# Nanobody design against a Bacillota macro domain-containing protein

Target: MDIRFTNDNIFDVNAESIVYFTDNTLIGEKSNELIENAGERILETIQKLNGCPTGEVKIIPGYNLKQNYVFLSVLPEKIENKVEIELFKSLFNKLFILAEEYKISSFAIDVLYMQTIYGDNYIRLLNNIVRSTDMKYNDYTIYMSKEIN

Starting nanobody (both chains numbered sequentially): QVQLQESGGGLVQAGGSLRLSCAASGRTPSLLSEGWFRQAPGKEREFVAAVDFIFDVPYYADSVKGRFTISRDNAKNTVFLQMNSLKPEDTAVYYCAGRESSRNMRRGEYYDYWGKGTQVTVSS

Predicted starting complex, target first:
Amino acid sequence: MDIRFTNDNIFDVNAESIVYFTDNTLIGEKSNELIENAGERILETIQKLNGCPTGEVKIIPGYNLKQNYVFLSVLPEKIENKVEIELFKSLFNKLFILAEEYKISSFAIDVLYMQTIYGDNYIRLLNNIVRSTDMKYNDYTIYMSKEIN
Amino acid sequence: QVQLQESGGGLVQAGGSLRLSCAASGRTPSLLSEGWFRQAPGKEREFVAAVDFIFDVPYYADSVKGRFTISRDNAKNTVFLQMNSLKPEDTAVYYCAGRESSRNMRRGEYYDYWGKGTQVTVSS
């Protein structure tokens, strides 16, 4: 697995997909930037999903995005116990299962959002996710998108 | 491993219509999308339209939206480009292309297989 850090905005990353973190309604304020960048067709698609439980992932088309696909992903808001750790791991396991089905091997992840909600431990959490795919020989590339400071 | 063959090009008057076909053979189940690109003399090749095989979502360049329709006959491994309200600026060689990866389907460098092209000429 190839891990790359970038200061580019997540929507400018040359990856096949975006891992987009949002609330369990999928249409709250967290999704406004996605809808603005992808265009109005994505809103109709998102509404038909009728939300997404915490720890779950749904894949949709990227529409006007540079990336072809979006993994709508609902992270636990806190990670303070084993149940929340398992929800976090379960989310990414489901994401990679979908990725194999759709032949997706490159991902842009908004690590600034993860840092905001989990603090500096987000890197340790992500490294645990990377290990969940080590037994499969896949040329996955993960772009960890962070704003330039 | 995938061969693409275009047909349906020709000469047409402005305001007319043409239907291009792209027949695919070989290991076609590996394709995730097919698209059309065009190249006019002295210009770079440009994206025209594509269809994503997973979600059946069509994509169009802004210059052709509302005039061109891309469609697929999965049973015959054939993709069509219906071109209506043709303009002289649509004159180009039209290429069919097939993509096995999930890379950006609007960029030609991410397409793995290419047809030989078919000439479309729109006269005034």
């Amino acid at each position: 697995m190839d891990i790359r850090f970038t200061n580019d905005n997540i929507f400018d990353v040359n990856a096949e997909s975006i891992v987009y973190f949002t609330d369990n309604t999928l249409i709250g304020e967290k999704s406004n930037e996605l809808i603005e960048n992808a265009g109005e067709r994505i809103l109709e698609t998102i509404q038909k999903l009728n939300g997404c439980p915490t720890g779950e992932v749904k894949i949709i088309p990227g529409y006007n995005l540079k990336q072809n696909y979006v993994f709508l992903s609902v992270l636990p808001e806190k990670i303070e116990n084993k149940v929340e750790i398992e929800l976090f791991k379960s989310l990414f396991n489901k994401l990679f299962i979908l990725a194999e089905e759709y032949k997706i091997s490159s991902f842009a992840i908004d690590v600034l959002y993860m840092q905001t909600i989990y603090g500096d431990n987000y890197i340790r959490l992500l490294n645990n996710i990377v290990r969940s795919t080590d037994m499969k020989y896949n040329d996955y590339t993960i772009y960890m998108s962070k704003e330039i400071n | 491993q995938v061969q693409l063959q275009e047909s349906g090009g020709g000469l047409v008057q402005a305001g007319g219509s043409l239907r291009l076909s792209c027949a695919a053979s070989g290991r076609t189940p590996s394709l995730l999308s097919e698209g059309w690109f065009r190249q006019a003399p002295g210009k770079e090749r440009e994206f025209v339209a594509a269809v994503d095989f997973i979600f059946d979502v069509p994509y169009y360049a802004d210059s052709v939206k509302g005039r061109f329709t891309i469609s697929r006959d999965n049973a015959k491994n054939t993709v069509f480009l219906q071109m209506n309200s043709l303009k002289p600026e649509d004159t180009a060689v039209y290429y069919c292309a097939g993509r096995e990866s999930s890379r950006n389907m609007r960029r030609g460098e991410y397409y793995d297989y290419w047809g030989k092209g078919t000439q479309v000429t729109v006269s005034s």

All structures and effects here are computed, and none has been confirmed by experiment.

## CDR2 and CDR3 around target Y69

The first variant is D52E+Y59S, in the nanobody's CDR2. D52 hydrogen-bonds to and rests against target Y69, while Y59 lies on target Y63. The variant is predicted to bind much less strongly than the starting design, which remains the incumbent. No reliable complex is modelled. Glutamate may overshoot the hydrogen bond, or serine may be too small to replace the aromatic contact.

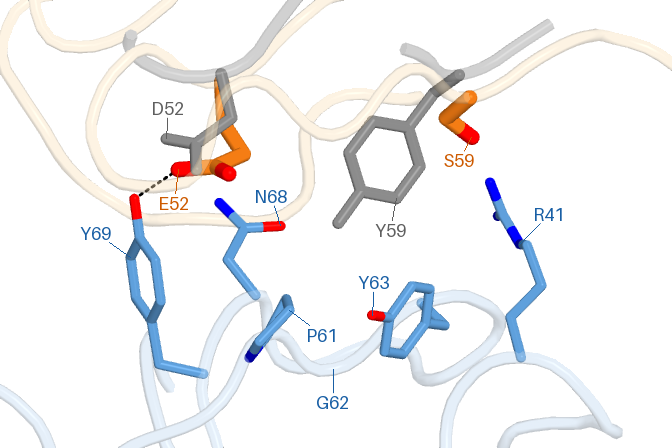
D52E and Y59S near target Y63 and Y69, with old side chains gray, new ones orange and target residues blue. Each close-up shows one of several predicted models, with close polar atoms joined by dashes; the text counts only contacts that most of the models share.

D52L+R103H changes the same aspartate along with CDR3 residue R103, which sits against target E16 and hydrogen-bonds through its backbone to target N68. In a word, the prediction is worse. The variant has no dependable pose and is dropped. Leucine cannot make the aspartate's hydrogen bond, and histidine, shorter than arginine and mostly neutral, may suit the acidic E16 less well.

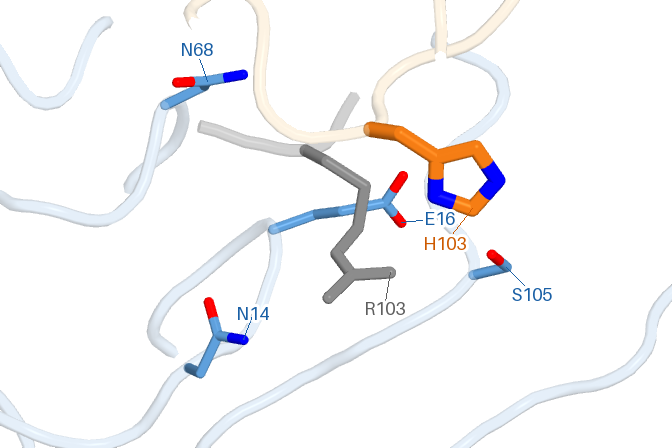
R103H beside target N14, E16 and N68.

In I54R+M105I, CDR2 residue I54 starts out against target Y102, and CDR3 residue M105 touches target N68 and makes a backbone hydrogen bond to it. With these mutations, the incumbent is predicted to be outperformed, and both carry forward. R54 keeps the packing and adds a hydrogen bond to the backbone of target Y102, while I105 keeps the bond to N68. A polar tip at this helix end is a plausible benefit, though neither mutation is tested alone.

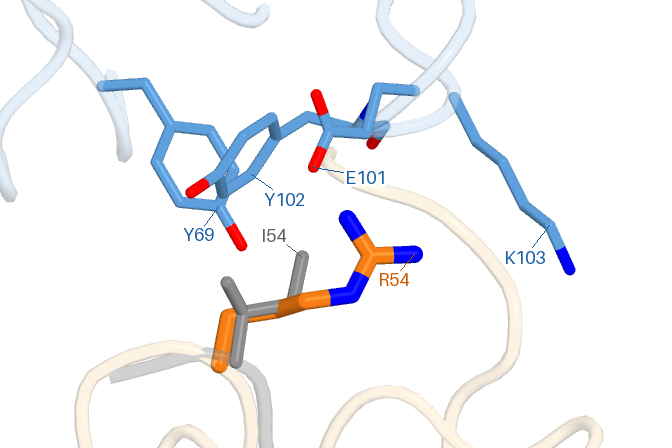
I54R beside target Y69, E101, Y102 and K103.

## CDR2 at target R41 and Y63

P58T replaces a CDR2 proline whose backbone hydrogen-bonds to target R41. The variant is predicted to bind more strongly and becomes the incumbent. T58 makes the same bond, so the contacts do not explain the gain. Removing the proline ring may let the loop settle more comfortably.

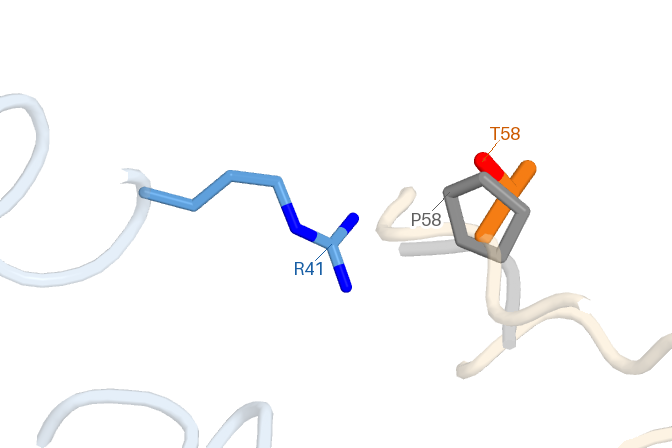
P58T next to target R41.

F55Y+V57I alters two hydrophobic CDR2 residues. F55 covers target I59, I60, P61, Y69 and Y102, and V57 leans on target Y63. The predicted effect is a large loss. The complex is no longer modelled with confidence, and the incumbent stays. Each mutation adds a little bulk, and tyrosine brings a hydroxyl to a largely nonpolar patch, so crowding or an unpaired polar group could be responsible.

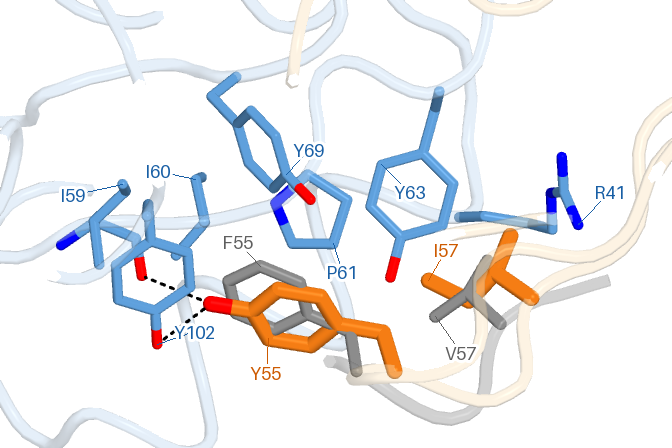
F55Y and V57I among target P61, Y63, Y69 and Y102.

Y59D+S102Q replaces the tyrosine on target Y63 and a CDR3 serine. S102 nestles against target E16 and Y69 and hydrogen-bonds to the backbone of target Y102 and K103. The incumbent is expected to remain by far the better binder. No convincing pose emerges. Aspartate gives up the ring contact, and glutamine may be too long for the serine's niche.

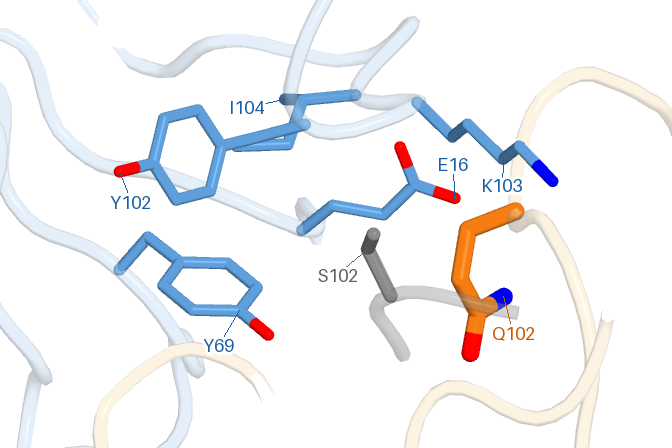
S102Q, laid onto the earlier design's pose, near target E16, Y69, Y102 and K103.

## Target Y69, Y102 and their surroundings

The next variant is R54Y+R99L. In the incumbent, R54 lies on target Y102 and now hydrogen-bonds to the backbone of target E101, while R99 in CDR3 only grazes target N68 and Y69. The variant is expected to bind far less strongly, and with no reliable pose it is set aside. A stiff ring may not reach the backbone as arginine does, or R99 may help shape CDR3.

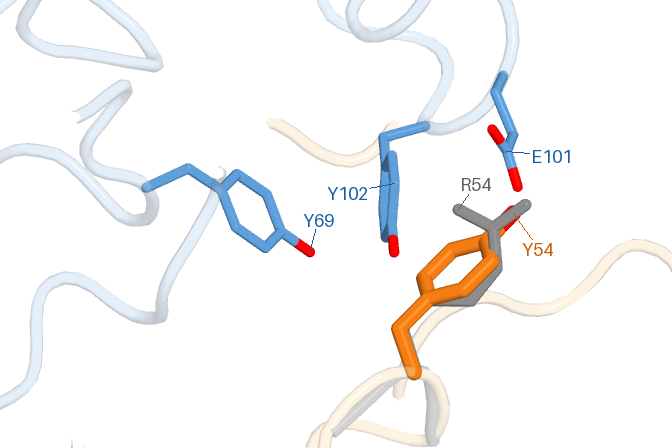
R54Y near target Y69, E101 and Y102.

D52Y changes only the aspartate that hydrogen-bonds to and touches target Y69. The prediction can be summed up as much worse. The model cannot place this variant confidently, and D52 stays. Here the loss belongs to position 52 alone, which suggests that a large ring cannot stand in for the compact carboxylate.

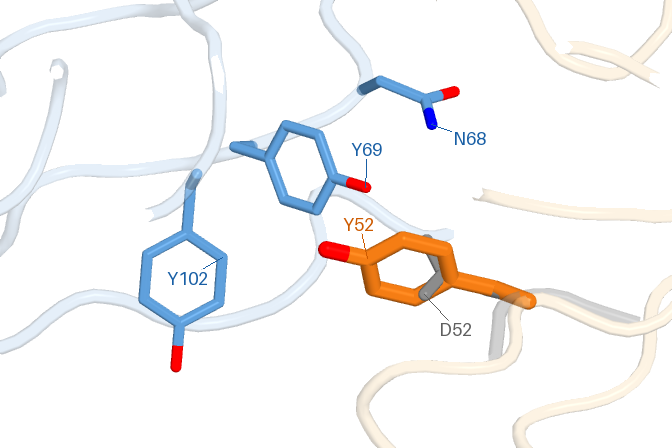
D52Y, laid onto the earlier design's pose, near target N68, Y69 and Y102.

R99K+R103P replaces two CDR3 arginines. R99 brushes target N68 and Y69, and R103 now hydrogen-bonds to target N14 while lying against target E16. The incumbent is predicted to stay well ahead as a binder. The variant yields no trustworthy pose. Proline removes the charge and the side-chain hydrogen bond and constrains the loop, making it the likelier cause, although lysine is not cleared.

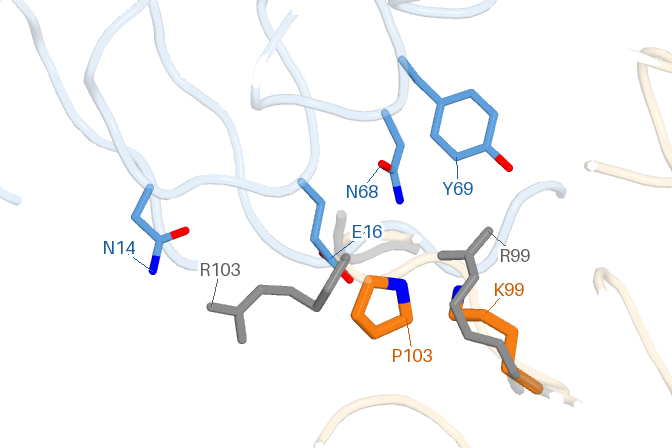
R99K and R103P near target N14, E16, N68 and Y69.

D52S+Y59S shrinks the binder residues that meet target Y69 and Y63, respectively. This variant is predicted to bind much more weakly. It has no well-defined pose and is not kept. Serine can hydrogen-bond, but it may fall short of Y69 from position 52, and it offers Y63 little surface from position 59.

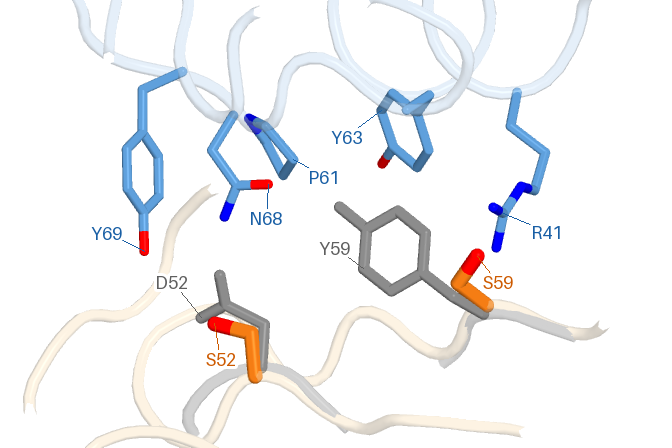
D52S and Y59S, laid onto the earlier design's pose, near target Y63 and Y69.

R54Q+F55L changes neighbours in CDR2. R54 meets the backbone of target E101 and the side of target Y102, and F55 spans target I59, I60, P61, Y69 and Y102. In a word, the prediction is better, and the pair joins the incumbent. Q54 packs against target Y69 and Y102 and hydrogen-bonds to the Y102 backbone. L55 keeps the patch except for target I59. Elsewhere, binder V57 picks up target P61, and binder R106 gains a hydrogen bond to the backbone of target L65. The smaller side chains may let the nanobody sit closer, though their contributions cannot be separated.

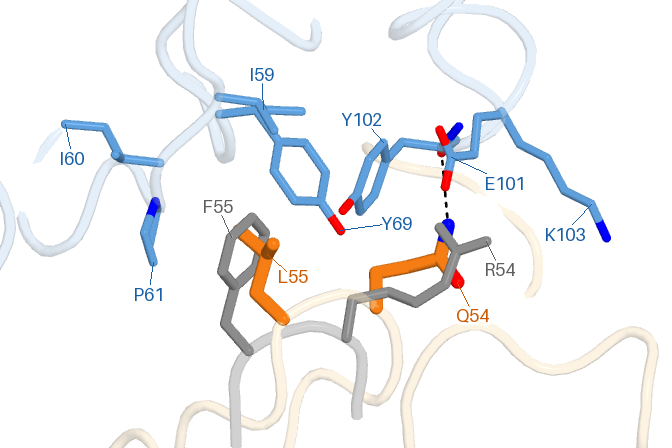
R54Q and F55L against target I60, P61, Y69 and Y102.

## The target loop from Y63 to N68

In T58L+N104D, T58 has a backbone hydrogen bond to target R41, and CDR3 residue N104 hydrogen-bonds to the backbone of target K66. The incumbent is expected to remain the better binder. L58 keeps its bond, while D104 touches K66 and bonds to it backbone to backbone. However, binder S102 loses its bonds to the backbone of target Y102 and K103, and binder I105 loses its bond to target N68. Aspartate lacks asparagine's side-chain donor, which may shift CDR3, though L58 could also contribute.

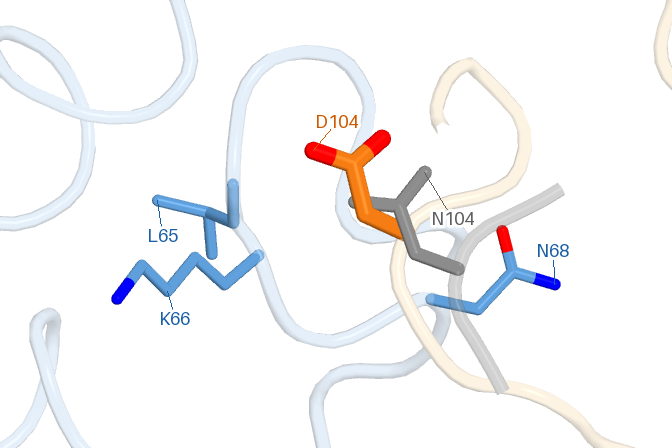
N104D beside target L65, K66 and N68.

V57L+I105V swaps two aliphatic residues. V57 fits against target P61 and Y63, and I105 both touches target N68 and hydrogen-bonds to it through the backbone. The variant is expected to bind far less strongly, has no confident placement and is discarded. Both changes are conservative and the cause is unclear, but position 57 may have little room beyond valine.

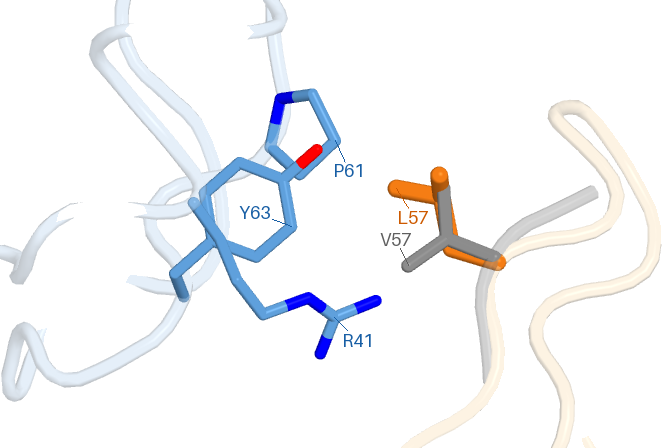
V57L, laid onto the earlier design's pose, near target R41, P61 and Y63.

R106I+Y110K lies further along CDR3. R106 hydrogen-bonds to the backbone of target Y63 and L65, while Y110 makes only glancing contact with target N14. The predicted result is much worse. No dependable complex forms in the model, and the incumbent stands. Isoleucine cannot donate side-chain hydrogen bonds to the target loop, though losing Y110 might also unsettle CDR3.

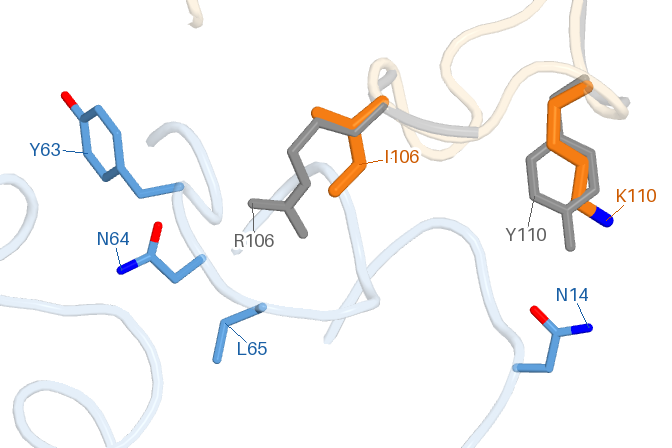
R106I and Y110K, laid onto the earlier design's pose, near target N14, Y63 and L65.

## Around target E16, Y69 and K103

S101N+S102T changes adjacent CDR3 serines. S101 scarcely reaches target E16, while S102 sits against target E16 and Y69 and bonds to the backbone of target Y102 and K103. The incumbent is predicted to be overtaken, and both mutations are kept. N101 has no consistent target contact. T102 hydrogen-bonds to target E16 and the K103 backbone, and packs against target Y69, K103 and I104. The gain comes despite binder R103 losing its bond to target N14 and binder R106 losing its bond to target L65. Threonine plausibly fills the niche better while keeping a hydroxyl, but N101 could act through loop shape.

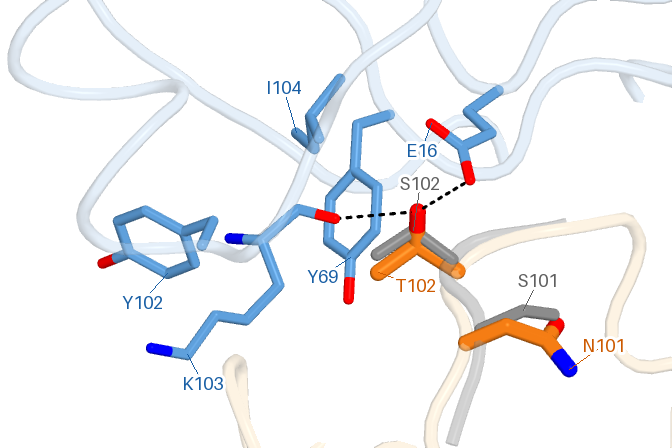
S101N and S102T near target E16, Y69, K103 and I104.

In Q54P+R99Y, Q54 starts with hydrogen bonds to target Y69 and the backbone of target Y102, on which it also rests. R99 barely reaches target N68. The variant is predicted to bind much less strongly and, lacking a reliable pose, is dropped. Proline cannot make glutamine's bonds and may distort CDR2. Every change to R99 has also accompanied a loss, though never on its own.

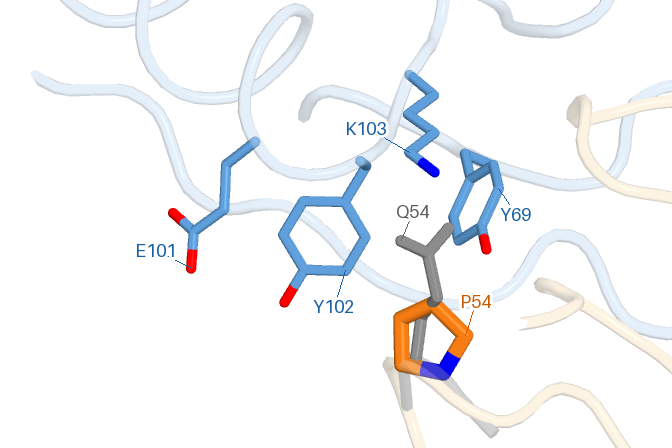
Q54P near target Y69, E101, Y102 and K103.

Y59W+T102I enlarges the ring on target Y63 and replaces the threonine that bonds to target E16 and the K103 backbone while touching target Y69, K103 and I104. The prediction comes down to much worse. The pose is uncertain, and neither mutation is kept. Isoleucine removes the hydroxyl and adds bulk, and tryptophan may be too large for position 59.

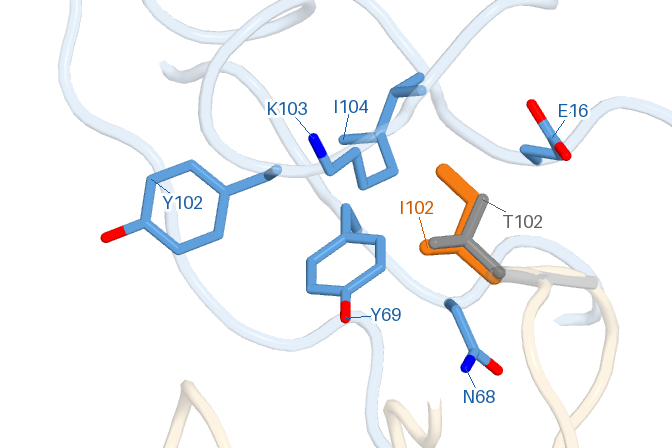
T102I, laid onto the earlier design's pose, near target E16, Y69, K103 and I104.

## The resulting design

The best design overall is I54Q+F55L+P58T+S101N+S102T+M105I relative to the start. It is predicted to bind far better, with a confidently modelled interface.

Final nanobody: QVQLQESGGGLVQAGGSLRLSCAASGRTPSLLSEGWFRQAPGKEREFVAAVDFQLDVTYYADSVKGRFTISRDNAKNTVFLQMNSLKPEDTAVYYCAGRENTRNIRRGEYYDYWGKGTQVTVSS

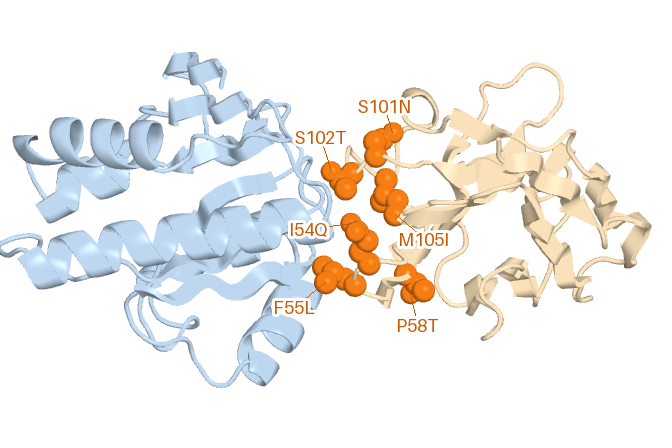
The whole final complex, with the target pale blue, the binder pale orange and the side chains that differ from the start as orange spheres.

## What the target wants from a binder

In CDR2, the predictions favor aspartate at 52 and a flexible polar residue such as glutamine at 54, to hydrogen-bond with target Y69 and the Y102 backbone. They favor leucine at 55 on the patch formed by target I60, P61, Y69 and Y102, with V57 and Y59 against target Y63. Threonine is preferred to proline at 58, where the backbone meets target R41.

In CDR3, they favor a small hydroxyl-bearing residue at 102, with threonine in the best design, between target E16, Y69 and K103. R103 faces target E16, N104 and R106 reach the backbone of the target's Y63 to K66 stretch, and I105 holds target N68 partly through its own backbone.

The models argue against replacing D52, Y59, R99 or R103, adding bulk at 57, going beyond threonine's size at 102, removing the donors at 104 and 106, and placing proline at 54 or 103. Only P58T and D52Y are tested alone, so the other preferences are inferred from paired mutations.